Edits to a minibinder against an archaeal GYD domain protein

A lone histidine sat on a helix in the binding site of the target, a GYD domain-containing protein from Archaea. Leucines and acidic residues lined the same helix, and a β-strand ran alongside. The binder was a 75-residue miniprotein. All structures and effects here came from comparing computed models, and none was measured.

Target sequence: MKTYLSVTFSSEGAPPSEVRDRLMQIGLKAVKGNYDFIYDWGKEPDLEMLLTLADKVHTALKGMDVLFSLETI

Starting binder sequence: PKRVRVFFGGREFTVVIRRERDGYSLEVEDVPPHLDVILRVFDSDLEEGRVYMVVAVKRGDRTSITNFRVNANDQ

Computed backbone of the complex, before any changes:
């Protein structure tokens, strides 16, 4: 299973390159298409693993005036 | 308590935010059938009334998670 991340940037917020760098440090990879990033679990994650990833994304982006959405398929 | 209408994943429901002594508690109202809705407070600022919450919606095999920033001192 994979989790896809979409990020909504603010023109008043942090540079997209800094946001990308922080997300890549927690294990996300940039992708082309309808999503901005992907995380490959290599297995089926449970809800607690998904919420833990969301916590890591929130912490990494805190103070950067961005919103995010995760979708696991 | 403050009520927030949430539109997420093509679904609409109400999140109730209550001030507690040490933080905030969340409750969902009007949960549509076939949805599992999970709420979690990521972070809060009690003095300014700012709440960062996450909403996880499970619909079959698909799980969607998004975050919200809400000011609990506003209407």
């Amino acid at each position: 299973m994979k989790t896809y991340l979409s990020v909504t940037f603010s023109s008043e917020g942090a540079p997209p390159s800094e946001v990308r760098d922080r997300l890549m440090q927690i294990g996300l990879k940039a992708v082309k298409g309808n999503y901005d990033f992907i995380y490959d679990w290599g297995k089926e994650p449970d809800l607690e693993m998904l919420l833990t990833l969301a916590d890591k994304v929130h912490t990494a982006l805190k103070g950067m005036d961005v919103l995010f959405s995760l979708e696991t398929i | 308590p403050k009520r927030v209408r949430v539109f997420f994943g093509g679904r609409e429901f109400t999140v109730v935010i209550r001030r507690e002594r040490d933080g905030y508690s969340l409750e969902v109202e009007d949960v549509p059938p076939h949805l599992d809705v999970i709420l979690r407070v990521f972070d809060s600022d009690l003095e300014e009334g700012r709440v960062y919450m996450v909403v996880a919606v499970k619909r079959g095999d698909r799980t969607s998670i998004t975050n919200f920033r809400v000011n609990a001192n506003d209407q």

At the start, binder strands 4 and 5 faced the helix carrying that histidine, H58, while strand 6 paired with the target's strand. Each mutant was built on, and compared with, the best design so far, called the reference. Edits always name binder residues.

1. I65->T changed a strand 6 isoleucine that rested against target L50 and shared a backbone hydrogen bond with target L70. The mutant was predicted to bind less avidly than the reference and was set aside. It could not be placed reliably on the target, perhaps because a smaller, polar side chain covered the leucine poorly.

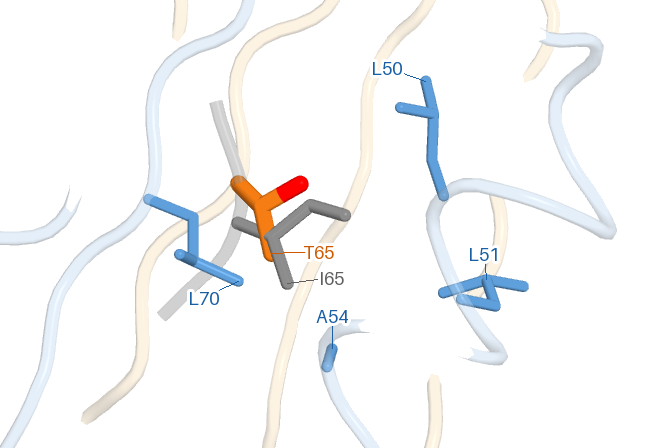
I65->T is shown with the old side chain in gray, the new one in orange, and target L50, L51, A54 and L70 in blue. Throughout, dashed lines are the polar contacts of just the one model drawn; only those that persist from model to model count as bonds in the text.

2. T63->N replaced a strand 6 threonine that also touched target L50, its backbone paired with target T72. The computed result suggested weaker binding, so threonine stayed. No dependable binding arrangement emerged. Asparagine lacks threonine's methyl group and strand-favoring β-branch, and either loss may have mattered.

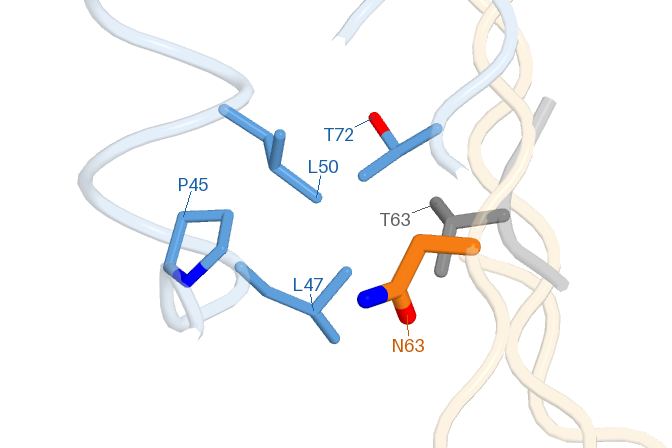
T63->N is shown with target P45, L47, L50 and T72.

3. I38->Y put an aromatic ring on strand 4, where isoleucine had leaned on target L47. The predicted verdict was an equivalent binder, and the reference stood. Tyrosine met the same leucine, suggesting room for extra bulk but little use for it.

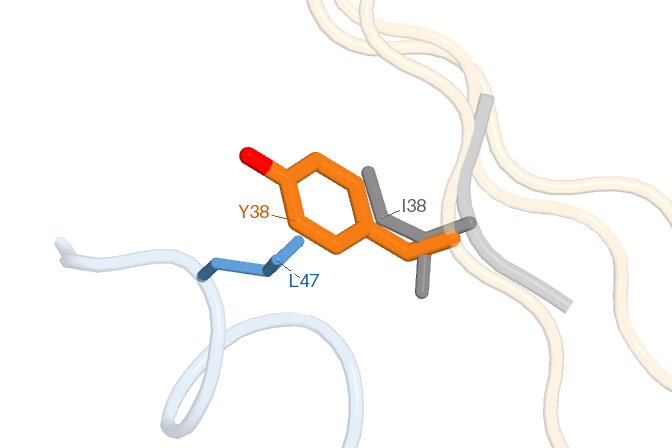
I38->Y is shown beside target L47.

4. I65->W enlarged the residue that lay against target L50 and paired with the backbone of target L70. This edit was worth a look because it impaired modelled binding; it was dropped. The mutant's position on the target was uncertain. The bulky indole probably did not fit between the target's helix and strand.

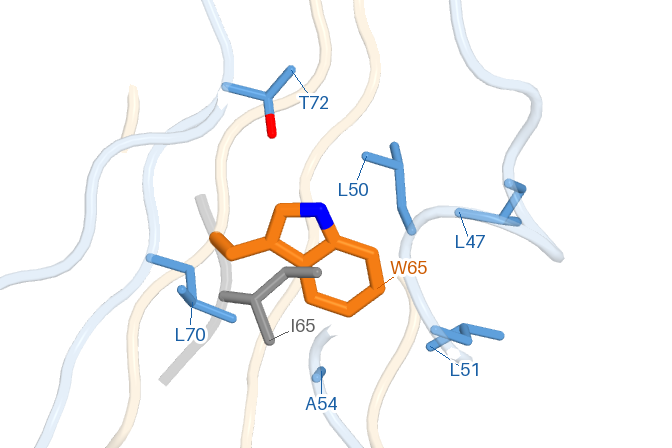
I65->W is shown among target L47, L50, L51, A54, L70 and T72.

5. F42->L removed a strand 4 ring that contacted target A54, D55 and H58. Applied to the reference, it favored predicted binding and was carried forward. Leucine kept the D55 and H58 contacts but lost A54, while neighboring binder D43 now touched H58 and hydrogen-bonded to it. The smaller side chain may have let the aspartate settle against the histidine.

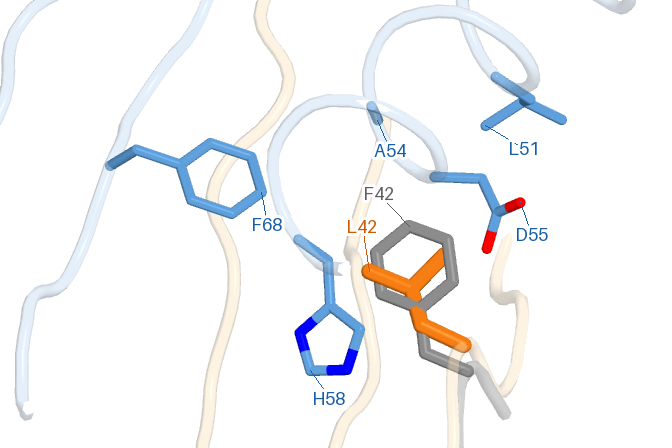
F42->L is shown with target L51, A54, D55, H58 and F68.

6. L42->G stripped away the side chain now meeting target D55 and H58. The computed effect was unfavorable for binding, and leucine remained. Modelling gave no trustworthy complex. Glycine likely left a gap against the helix and made the strand more flexible.

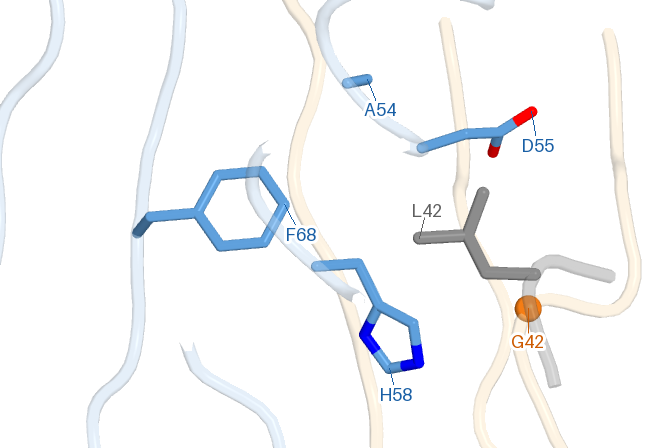
L42->G is shown with target A54, D55, H58 and F68.

7. N67->Y changed a strand 6 asparagine that touched target L67 and F68 and hydrogen-bonded to the F68 backbone. The mutant was expected to bind far more avidly than the reference, and replaced it. Tyrosine preserved that packing and the backbone pairing, and it reached target H58, both lying against it and forming a hydrogen bond. Binder R62 also gained contact with target I73. The long aromatic side chain probably helped by engaging the target's strand and helix at once.

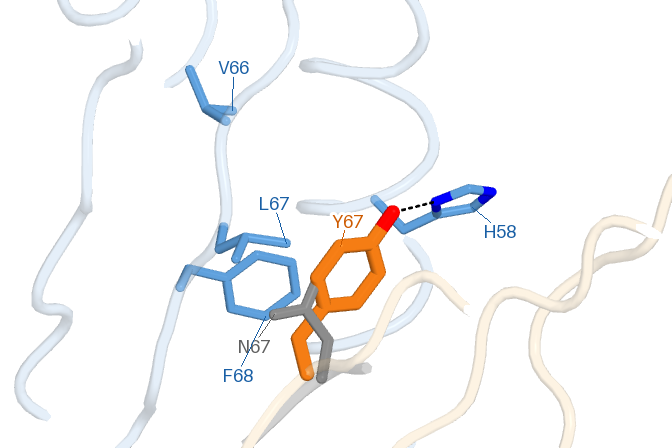
N67->Y is shown with target H58, V66, L67 and F68.

8. I65->V trimmed one carbon from an isoleucine that by now nestled against both target L50 and L70. The prediction was that this weakened binding, so isoleucine was retained. Valine held on to L70, including the backbone hydrogen bond, but no longer reached L50. Together with the threonine and tryptophan mutants, this pointed to a hydrophobic space sized for isoleucine.

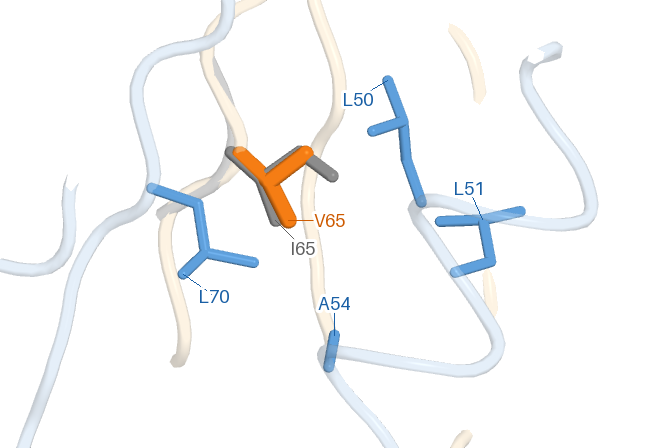
I65->V is shown with target L50, L51, A54 and L70.

9. D43->N neutralized a strand 4 aspartate that formed a salt bridge with target K62 and both touched and hydrogen-bonded to target H58. The computed verdict was a greatly impaired binder, and the edit was discarded. Asparagine only grazed those two residues. Since its size is close to aspartate's, the missing negative charge was the likely cause.

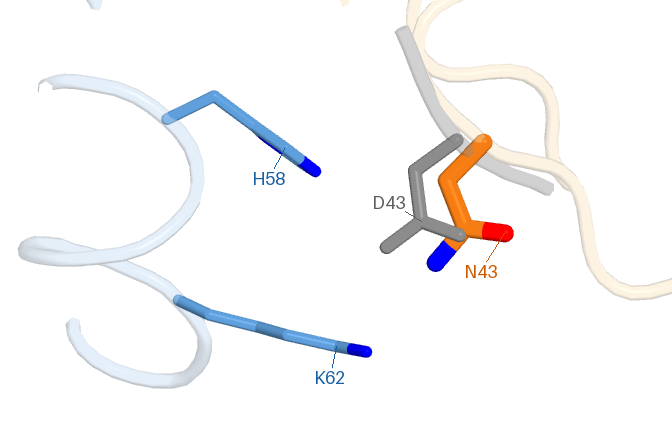
D43->N is shown with target H58 and K62.

10. D43->K reversed the charge of the same aspartate, the partner of target H58 and K62. It was notable for severely impairing predicted binding, and aspartate stayed. No convincing placement on the target was found. A lysine here would forfeit the salt bridge and could repel K62.

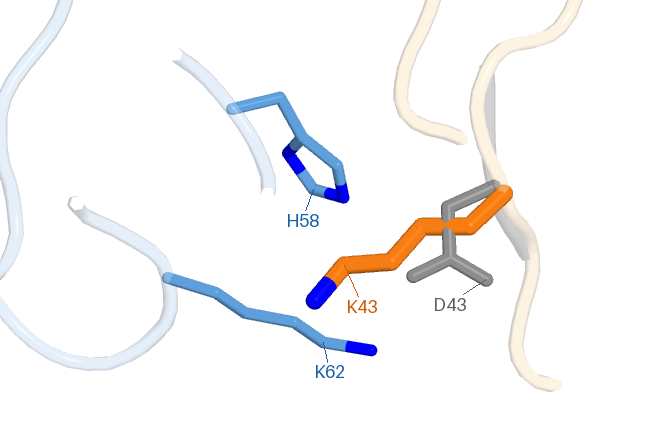
D43->K is shown laid onto the reference's pose, with target H58 and K62.

11. Y67->H put a smaller ring in place of the tyrosine that spanned target H58, L67 and F68. In the modelled reference, this disfavored binding and was not kept. Histidine still hydrogen-bonded to H58 and maintained the strand contacts, but it no longer packed against H58. Tyrosine's advantage over both histidine and asparagine therefore seemed to involve that packing.

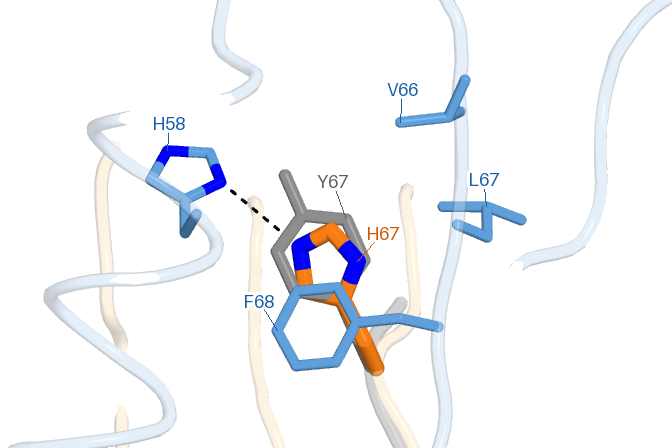
Y67->H is shown with target H58, V66, L67 and F68.

12. R50->I exchanged a strand 5 arginine, which had no lasting contact with the target, for a hydrophobic residue. The predicted effect on binding was neutral, leaving the reference as it was. Isoleucine also stayed clear of the target, which probably explained the indifference.

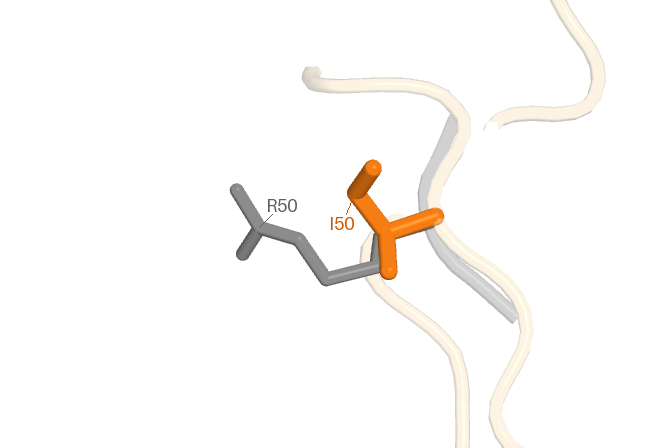
R50->I is shown with no target residue close enough to be drawn.

13. D61->V altered a loop aspartate that only brushed target M1 and T72. The mutant was expected to bind about as avidly as the reference and was not adopted. Valine made equally faint contact, suggesting that neither charge nor hydrophobicity counted for much at this edge.

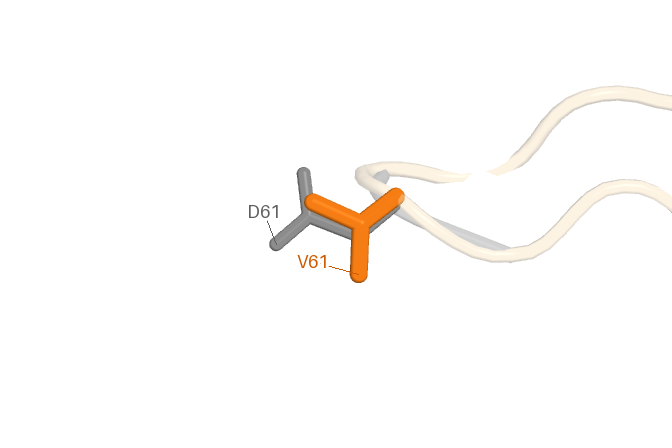
D61->V is shown without target residues, none being near enough to draw.

14. R40->W, Y52->E and I65->V came together. On strand 4, R40 had formed a salt bridge with target E48; on strand 5, Y52 had lain against target H58 and K62; and I65 had contacted target L50 and L70. The models suggested that the combination weakened binding greatly, and all three were rejected. The complex had no reliable geometry. The valine edit had already been unfavorable alone, and losing the salt bridge and the aromatic ring may have added to the cost, but their shares could not be separated.

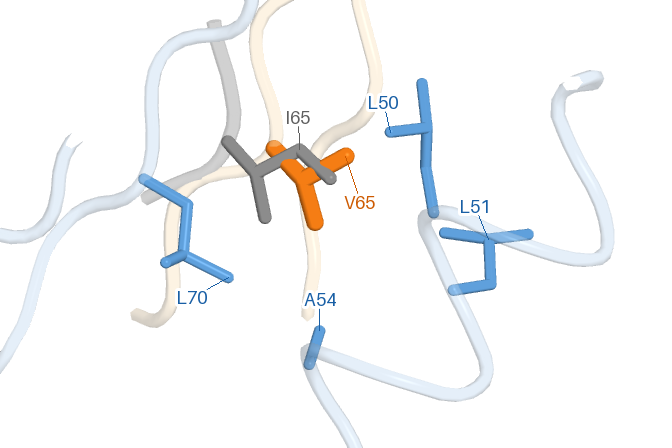
I65->V, one of this mutant's edits, is shown with target L50, L51, A54 and L70.

15. F8->V, I38->V and D61->S were also combined. F8, on strand 1, had no persistent target contact, I38 rested on target L47, and D61 skimmed target M1 and T72. The predicted verdict was an improved binder, and all three edits entered the reference. Each new residue had the same contacts, or lack of them, as its predecessor. The contacts thus did not explain the gain, and no single edit could be credited.

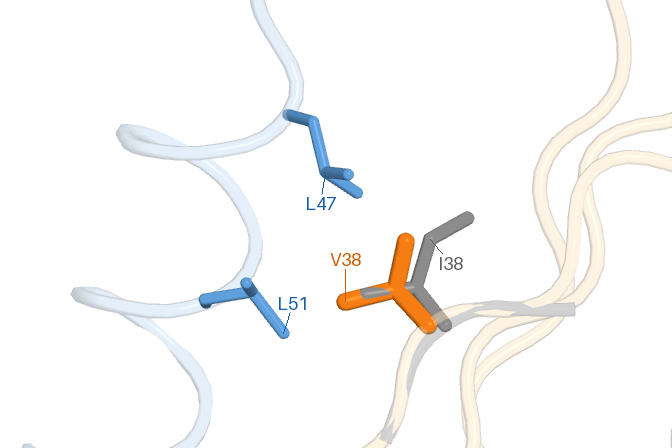
I38->V, one of this mutant's edits, is shown with target L47 and L51.

16. S61->T added a methyl group to the loop serine, which scarcely met target M1 and T72. It was instructive because computed binding hardly moved; serine stayed. Threonine was just as loosely engaged, consistent with a position at the fringe of the interface.

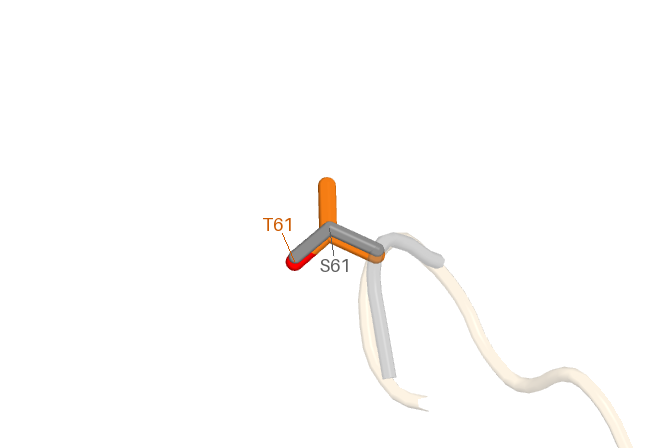
S61->T is shown with no target residue within drawing range.

17. T63->Q lengthened the strand 6 residue that touched target L50 and paired with the backbone of target T72. Applied to the reference, it strongly disfavored predicted binding and was left out. Glutamine kept both contacts, so they did not account for the drop. Since asparagine had also fared worse, threonine's compact, β-branched shape may have steadied the strand.

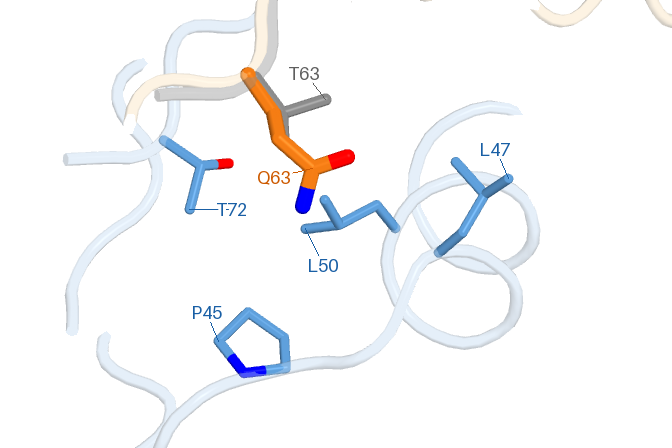
T63->Q is shown with target P45, L47, L50 and T72.

The best design overall was mutant 15, which carried F8->V, I38->V, F42->L, D61->S and N67->Y relative to the start. It was predicted to bind far better than the starting binder, and its interface was modelled with confidence.

Final binder sequence: PKRVRVFVGGREFTVVIRRERDGYSLEVEDVPPHLDVVLRVLDSDLEEGRVYMVVAVKRGSRTSITYFRVNANDQ

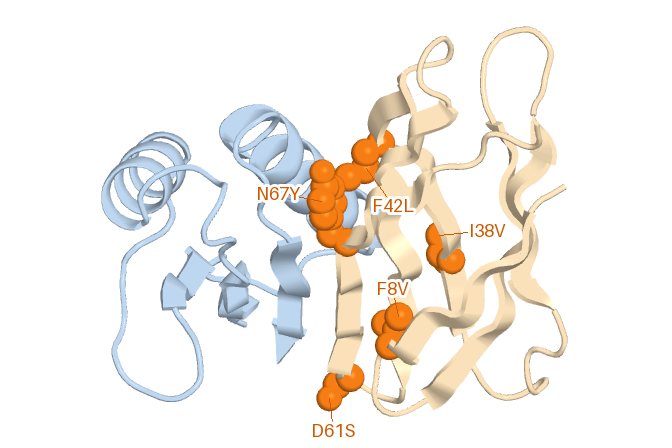
The whole final complex is shown with the target in pale blue, the binder in pale orange, and side chains that differ from the start as orange spheres.

Against this target, the predictions favored a binder strand whose backbone paired with target T72, L70 and F68 through positions 63, 65 and 67. They preferred threonine at 63 and isoleucine at 65, both against target L50, and tyrosine at 67, reaching across to target H58. Polar contacts accompanied this strand in the final model, with binder R62 and S64 meeting target E71 and binder R69 meeting target D65, though no edit tested them.

Along the target helix, the models favored a medium-sized hydrophobic leucine at binder position 42 and a negatively charged aspartate at 43, engaging target H58 and K62. Binder R40 and Y52 also contacted the target but were never edited alone. Positions 38, 50 and 61 of the binder tolerated the substitutions tried. The predictions argued against glycine at 42, a neutral or positive residue at 43, amide side chains at 63, smaller or much larger residues at 65, and side chains at 67 too short to pack against target H58.